# Shaping an antibody interface on GCN5

The target was the bromodomain of histone acetyltransferase GCN5 from Eurotiomycetidae. Its site combined helical residues, including W31, Y87, Y94, K96 and K100, with loops carrying V37, E41 to D44, N88 and D89. All structures and binding effects described here were computed, not measured.

Target sequence: MDELARAPRHGPHFNELRRFLNQIQNHKQAWTFLSPVNKDEVPDYYNVITSPMDLSAMEQRLGQDSYTAPKDLVANLTLIFSNCRPYNDATTVYAKCANKLEKYMWSLIKEIPEWFDLLEE

Starting antibody Fv: VH: QVQLVQSGAEVKKPGSSVKVSCRASGGSFSKSTISWVRQAPGQGLEWMGGISLSLDRSHYAQKFQGRVTITADASTSTAYMELSSLRSEDTAVYYCARLADISDSDDDDLFSGFYYWGQGTLVTVSS VL: AIRMTQSPSSVSASVGDRVTITCRASQSKPELYAWYQQKPGKAPKLLIYSAGNLASGVPSRFSGSGSGTDFTLTISSLQPEDFATYYCQQEQLNFYTFGPGTKVDIK

Structure prediction before any mutation:
């Protein structure tokens, strides 16, 4: 009887993308990107950043099977990093975290042969 | 060594404006972030806003939005804070402060906080 | 904006005592807190920055720690020169909030 209450099935790539996203989320430099920016605490943020993204939103999208291919998830990570720079100058801790986490992301992708098309830039 | 030297004390009437200057020496002015912090007599510290010199963008505490303007002049290495529509409760010491220069640390040190402070400028608002 | 409280608002202690000051923030950013010391008539002085690091020239009797929304400053053995008011600060993306301050008086 409990089989009908089991979690929904997920699409292709889910386990691989979950592992990849978990590695990003657990990185030392991920802390500033884990949750959405609070507009009550940072009132001008959403005036500057019109396409916000964070790791919690990506986790939600992954759970909803919104990522049909690895490139779509990597595009959202790249959006997190590219959003950071117009708001935060290069000398800030936030910009440094973005640079280090982005470098880490590419280091992970270099170990996944099935994703090597993403390295053609 | 970074030093921040502020303009002298001012006495102002209610409804007027004040513009306090903060001249920086030493270090790289164009890569700095300058904040303004005030302290009313017997009260705590209150952040008013700041400016990122490299992005040429100012940020203001909500309480001061619309009354404060923070600017800088790279040619004189000077930041400015202008507060308009002055009231008696704006009587305070106004400090400029600078974040730590991250470019002077290794990659594992995440310096933040106001490391350099000006001497303060007393602004008195009275009839 | 981040709301900050500090406790105690004041403390009177003897030289050699351990003093602990607690700051509470409305939002958790544990690596973005700072502590300042201010003596009468002087600008504040940075004591502790990001993740409990001592600022240059600050004696090792000062330490900071944080967990979630709670941050502490500890003076392990109070000295006469530690008479001052202490402020915590939290930062979020170029926006800053100071706590209301804690006055430390030496008996």
């Amino acid at each position: 009887m409990d089989e009908l209450a089991r979690a929904p099935r997920h699409g292709p790539h889910f386990n691989e993308l979950r592992r990849f996203l978990n590695q990003i989320q657990n990185h030392k430099q991920a802390w500033t990107f884990l949750s959405p920016v609070n507009k009550d605490e940072v009132p001008d943020y959403y005036n500057v950043i019109t396409s916000p993204m964070d790791l919690s939103a990506m986790e939600q999208r992954l759970g909803q099977d919104s990522y049909t291919a690895p490139k779509d998830l990597v595009a959202n990570l790249t959006l997190i990093f590219s959003n950071c720079r117009p708001y935060n100058d290069a000398t800030t801790v936030y910009a440094k975290c973005a640079n280090k986490l982005e470098k880490y992301m590419w280091s992970l992708i270099k170990e996944i042969p099935e994703w090597f098309d993403l390295l053609e830039e | 060594q970074v030093q921040l030297v502020q303009s002298g004390a001012e006495v102002k009437k209610p409804g007027s404006s004040v513009k306090v200057s903060c001249r920086a020496s030493g270090g790289s002015f164009s890569k700095s972030t300058i904040s303004w912090v005030r302290q009313a007599p017997g009260q705590g510290l209150e952040w008013m806003g700041g400016i990122s010199l490299s992005l040429d963008r100012s940020h203001y505490a909500q309480k001061f939005q619309g009354r404060v303007t923070i600017t800088a002049d790279a040619s004189t290495s000077t930041a400015y804070m202008e507060l308009s529509s002055l009231r008696s409760e704006d009587t305070a010491v106004y400090y400029c402060a600078r974040l730590a220069d991250i470019s002077d640390s290794d990659d594992d040190d995440l310096f933040s906080g106001f490391y350099y402070w000006g001497q303060g400028t007393l602004v008195t608002v009275s009839s | 904006a981040i709301r900050m409280t500090q406790s105690p608002s004041s403390v009177s202690a003897s030289v050699g005592d351990r003093v602990t000051i607690t700051c509470r923030a409305s939002q958790s950013k544990p690596e973005l807190y700072a502590w300042y010391q201010q003596k009468p008539g002087k600008a504040p002085k940075l004591l502790i920055y990001s993740a409990g690091n001592l600022a240059s020239g600050v004696p090792s009797r000062f330490s900071g720690s944080g967990s979630g929304t709670d941050f502490t400053l500890t003076i392990s053995s109070l000295q006469p020169e530690d008479f001052a008011t202490y402020y915590c600060q939290q930062e979020q993306l170029n926006f800053y909030t100071f706590g209301p301050g804690t006055k430390v008086d030496i008996k």

H: and L: mark the binder's heavy and light chains, each numbered sequentially; unprefixed residues belong to the target. Each variant was compared with the parent, the best design up to that point.

## 1. H:R57I, H:L110F, L:N94F

This variant ranked far worse. In the parent, H:R57 in CDR-H2 hydrogen-bonded to the P86 backbone, H:L110 rested on V93, and L:N94 grazed Y87, N88 and T92. The swaps removed polar groups and added aromatic bulk, but without a reliable pose the cause remained unclear.

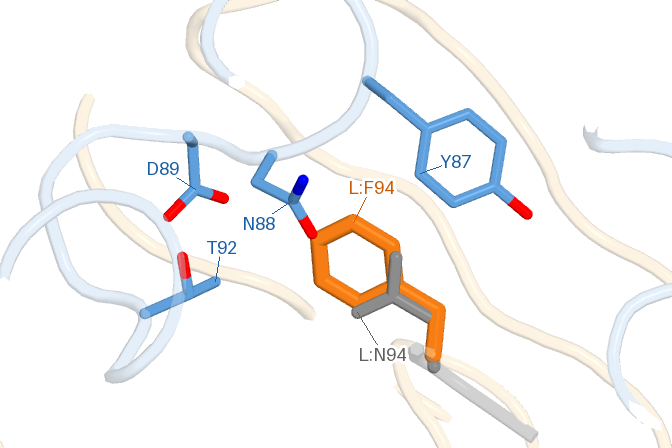
L:N94F near Y87, N88, D89 and T92, with the old side chain gray, the new one orange and target residues blue. In every panel, a dashed line is a polar contact in that particular model; the text counts only contacts that most of the models share.

## 2. H:S52T, H:L55E, H:D107N

These swaps were expected to reduce affinity sharply, and the complex could not be modelled with confidence. H:S52 had hydrogen-bonded to D89, H:L55 had lain against N88 and D89, and the H:D107 backbone had bonded to K100. Glutamate beside acidic D89 may have been repelled.

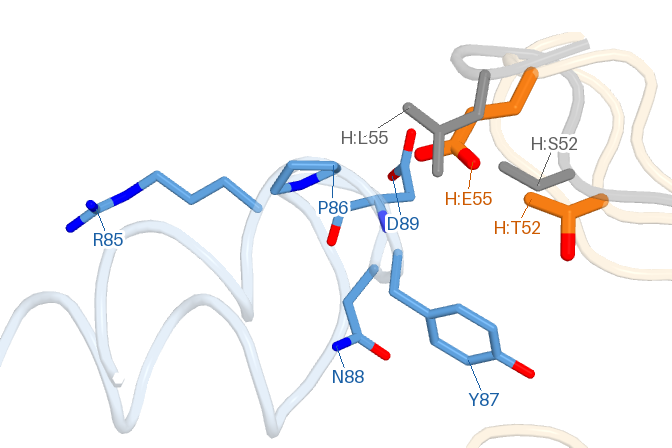
H:L55E and H:S52T beside target residues R85 to D89.

## 3. H:S105Q, H:D106E

The predicted effect was neutral, so the parent stayed. In CDR-H3, H:S105 had only brushed K96 and H:D106 had no stable partner. Neither longer replacement found one.

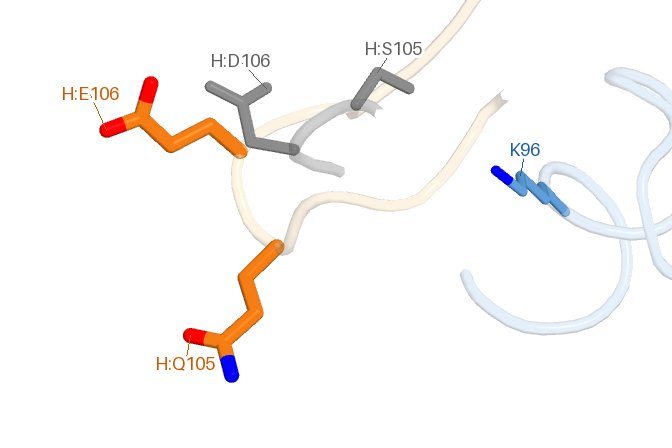
H:D106E and H:S105Q with K96.

## 4. H:K31L, H:S54A

The ranking hardly moved. H:L31 in CDR-H1 turned a glancing contact with T91 into a backbone hydrogen bond, while H:A54 skimmed D89 as serine had. Neither was kept.

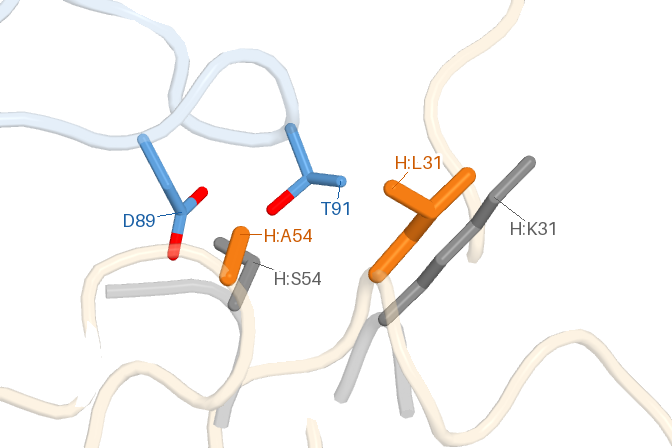
H:K31L and H:S54A near D89 and T91.

## 5. H:R57Y, L:Q92I

This pair was expected to enhance affinity and became the parent. H:Y57 traded arginine's bond to the P86 backbone for a hydrogen bond to D44 and packing against D44 and V48. L:I92 in CDR-L3 leaned on E41 as glutamine had, and H:S54 gained a bond to D89. Covering nonpolar V48 with a ring plausibly contributed.

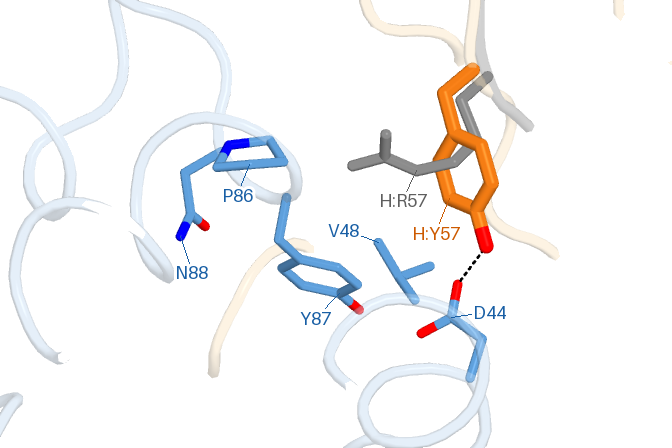
H:R57Y among D44, V48, P86, Y87 and N88.

## 6. H:S105D, L:E31P, L:L93F

The predicted effect was negative. H:D105 lost serine's faint touch on K100, and L:P31 in CDR-L1 stayed against W31. L:F93 kept leucine's packing on V37, V42 and Y94 and its backbone bond to Y94. The ring may have fitted less comfortably, but the contacts did not explain the decline.

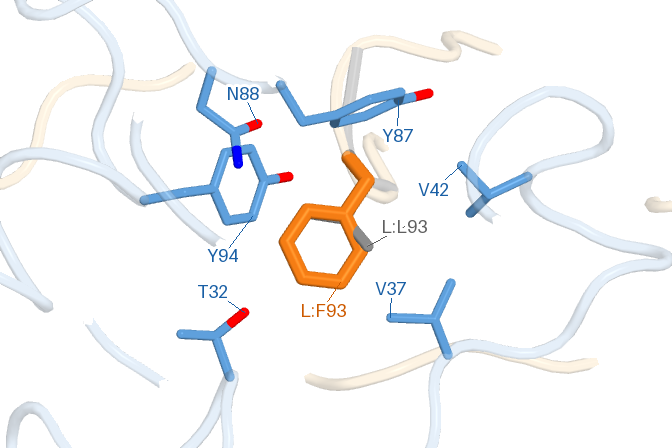
L:L93F among T32, V37, V42, Y87, N88 and Y94.

## 7. L:P30F, L:E31P, L:F95Y

The variant ranked better, and all three swaps were carried forward. Where L:P30 had made no lasting contact, phenylalanine packed against W31, T32 and Y94, a largely aromatic surface suited to a ring. L:P31 again sat on W31. L:Y95 preserved packing along V42, P43 and D44 and added a hydrogen bond to D44. Either gain could have outweighed H:D108 leaving K28.

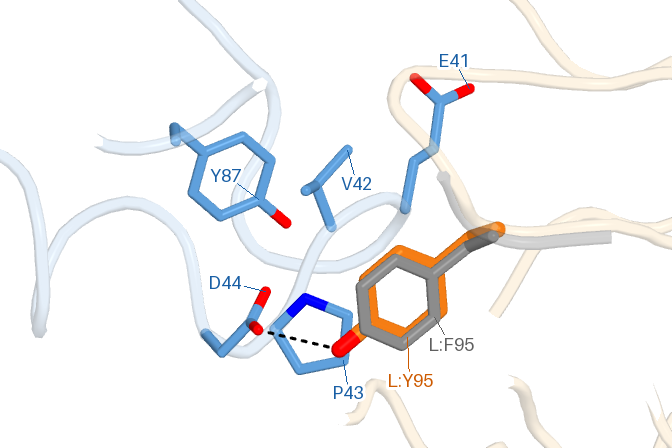
L:F95Y beside E41 to D44 and Y87.

## 8. H:K31T, L:S28R, L:L93K

These swaps were expected to hurt. H:T31 and L:R28 lost backbone bonds to T91 and E41, respectively. L:K93 hydrogen-bonded to T32 but gave up V37, while L:I2 left E41 and L:F30 left T32. A charge among nonpolar side chains was probably costly too.

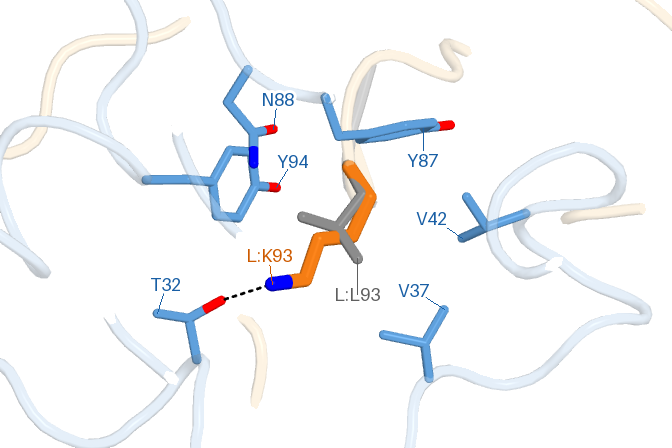
L:L93K among T32, V37, V42, Y87, N88 and Y94.

## 9. H:S58L, L:S28T, L:L93T

The predicted effect was strongly negative. H:L58 remained marginal to D44, and L:T28 lost the backbone bond to E41. The shorter L:T93 packed on V42 and Y87 but no longer on V37 or Y94, perhaps leaving the hydrophobic patch underfilled. H:H59 also lost its bond to D44.

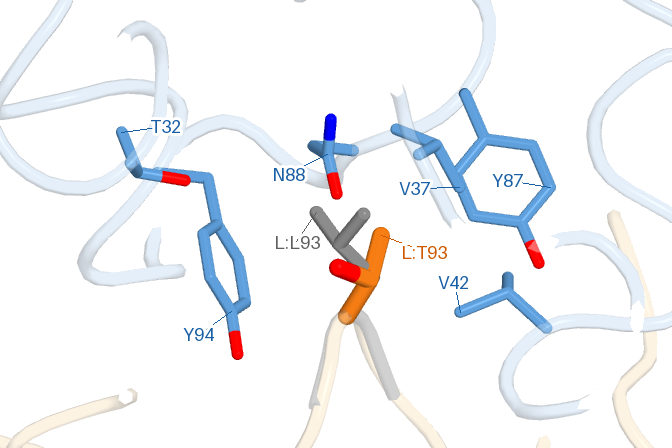
L:L93T with T32, V37, V42, Y87, N88 and Y94.

## 10. H:L55F, L:F30V, L:L93V

This combination ranked much worse. H:F55 extended leucine's packing to P86, but L:V30 retained only W31, and L:V93 exchanged V37 for Y87. Both valines were hydrophobic, so the loss may have reflected insufficient reach.

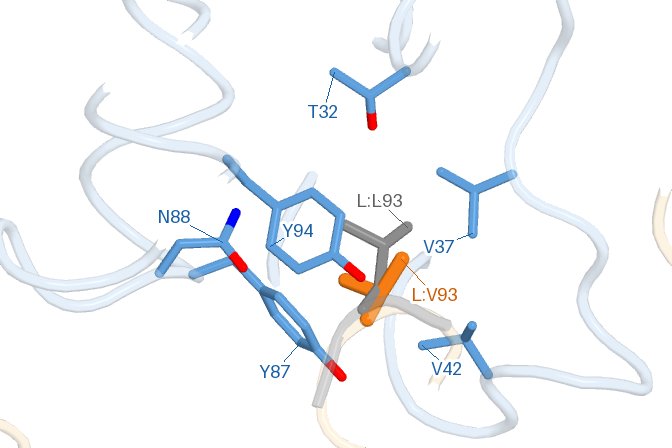
L:L93V amid T32, V37, V42, Y87, N88 and Y94.

## 11. H:S54H, H:L55S, H:S103R

Little change in affinity was expected, and the parent was retained. The CDR-H2 positions traded roles: H:H54 now packed on D89, while H:S55 supplied the hydrogen bond, which may have compensated. H:R103 lost a backbone bond to K96, and H:Y57 and H:H59 lost contacts around D44, without evident net cost.

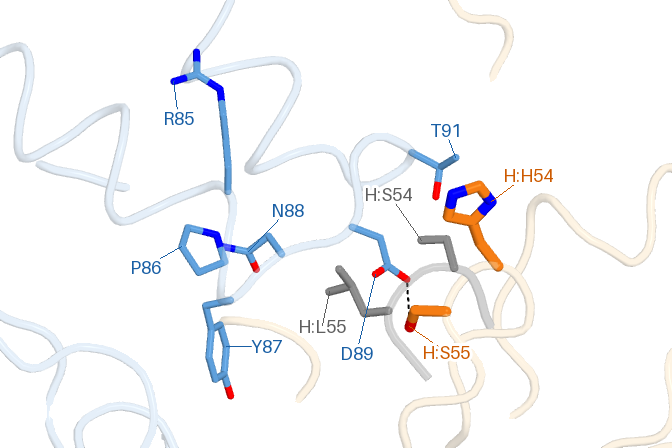
H:L55S and H:S54H near R85 to D89 and T91.

## 12. L:F30S, L:E91L, L:Y95F

A large reduction in affinity was expected. L:S30 only grazed W31 and Y94, L:L91 lost glutamate's hydrogen bond and packing with Y94, and L:F95 kept its packing but could not bond to D44. Uncovering Y94 from two positions was a plausible cause, though no swap was isolated.

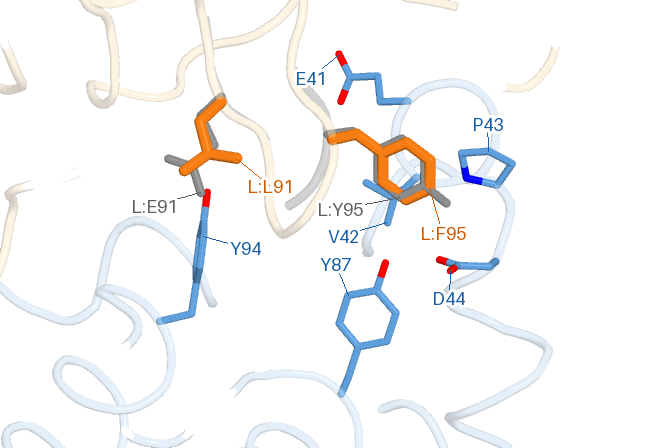
L:Y95F and L:E91L with E41 to D44, Y87 and Y94.

## 13. H:Y57F, H:L110V

This pair ranked level with the parent and was set aside. H:F57 lost D44 but packed on V48 and Y87, suggesting that the ring mattered more than the hydroxyl. The smaller H:V110 kept V93 and released W31.

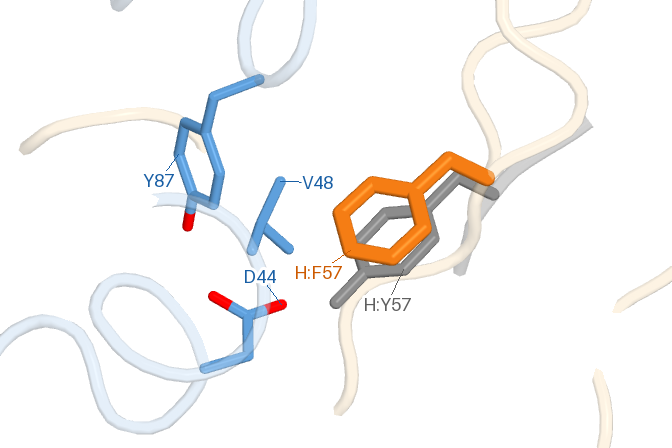
H:Y57F beside D44, V48 and Y87.

## 14. H:T33S, H:S112T, L:N94Q

The predicted effect was positive, making this the new parent. L:Q94 kept asparagine's hydrogen bond to N88 and added one to the Y87 backbone. H:S33 newly brushed D89, and H:T112 made no stable contact. Glutamine's longer reach was the likeliest benefit, set against H:S54 losing its D89 bond and H:L110 leaving V93.

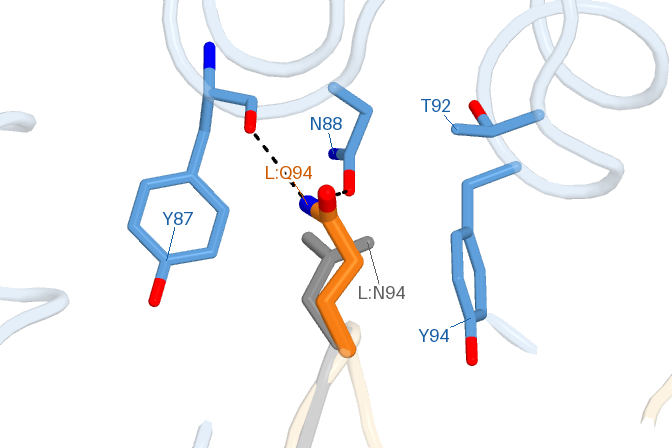
L:N94Q among Y87, N88, T92 and Y94.

## 15. H:D104H, H:F111M

The swaps were expected neither to help nor to hurt, and were not adopted. H:H104 lost aspartate's salt bridge to K96, and the H:S103 backbone bond to K96 also went. H:M111, like phenylalanine, merely skimmed V93. Exposed charge pairs compete with water, which might explain this tolerance.

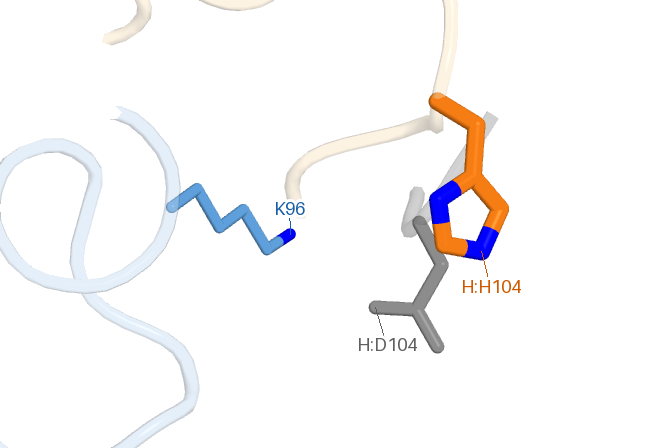
H:D104H with K96.

## 16. L:F30I, L:L93I, L:Y95R

This variant was expected to hurt badly. L:I30 lost the ring's hold on W31, T32 and Y94, whereas L:I93 kept leucine's partners and added Y87. L:R95 formed a salt bridge with D44, but stopped packing on it, and H:H59 lost its D44 bond. The new charge pair apparently could not offset the losses.

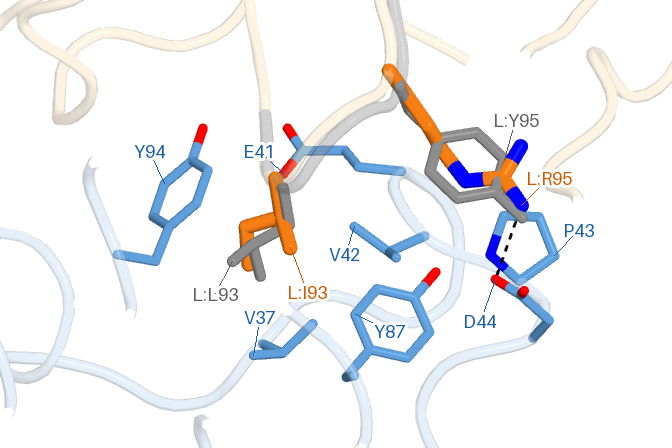
L:L93I and L:Y95R with V37, E41 to D44, Y87 and Y94.

## 17. H:D107F, L:P31T, L:L32V

The variant ranked worse and was dropped. H:F107 forfeited aspartate's salt bridge to K100, L:T31 came away from W31, and L:V32 kept W31 but lost Y94. H:L110 also left W31, so thinner aromatic coverage may have mattered alongside the missing charge.

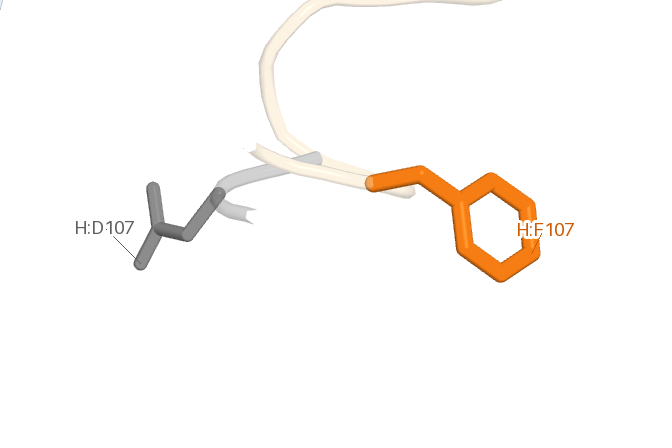
H:D107F, with the old binder overlaid on the new pose and no target residue close enough to draw.

## What the target wanted

Variant 14 was the best design, ranking far better than the start with a confidently predicted interface. It carried H:T33S, H:R57Y, H:S112T, L:P30F, L:E31P, L:Q92I, L:N94Q and L:F95Y.

Final sequence: VH: QVQLVQSGAEVKKPGSSVKVSCRASGGSFSKSSISWVRQAPGQGLEWMGGISLSLDYSHYAQKFQGRVTITADASTSTAYMELSSLRSEDTAVYYCARLADISDSDDDDLFTGFYYWGQGTLVTVSS VL: AIRMTQSPSSVSASVGDRVTITCRASQSKFPLYAWYQQKPGKAPKLLIYSAGNLASGVPSRFSGSGSGTDFTLTISSLQPEDFATYYCQQEILQYYTFGPGTKVDIK

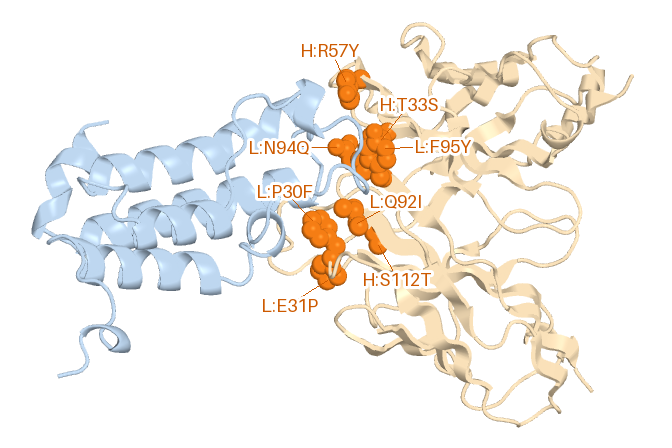
The final complex, with the target pale blue, the binder pale orange and side chains changed from the start as orange spheres.

Because swaps always came in groups, these preferences were inferred. The predictions favored broad light-chain coverage of W31 and Y94, using a ring at L:30 supported by L:P31, L:L32 and the hydrogen-bonding L:E91. They favored leucine at L:93, against V37, V42 and Y94: every variant replacing it ranked worse, even with isoleucine.

Around D44, the predictions favored aromatics, with tyrosine at L:95 and either tyrosine or phenylalanine at H:57. Near Y87, N88 and D89, they favored neutral hydrogen-bonding groups such as L:Q94 and H:S52. The H:D104 salt bridge to K96 appeared dispensable, while the value of the H:D107 bridge to K100 remained unresolved.

The changes to avoid, by these predictions, were shrinking the side chains over W31 and Y94, putting a charge at L:93 and, more tentatively, placing an acid beside D89 or disturbing the L:S28 backbone bond to E41.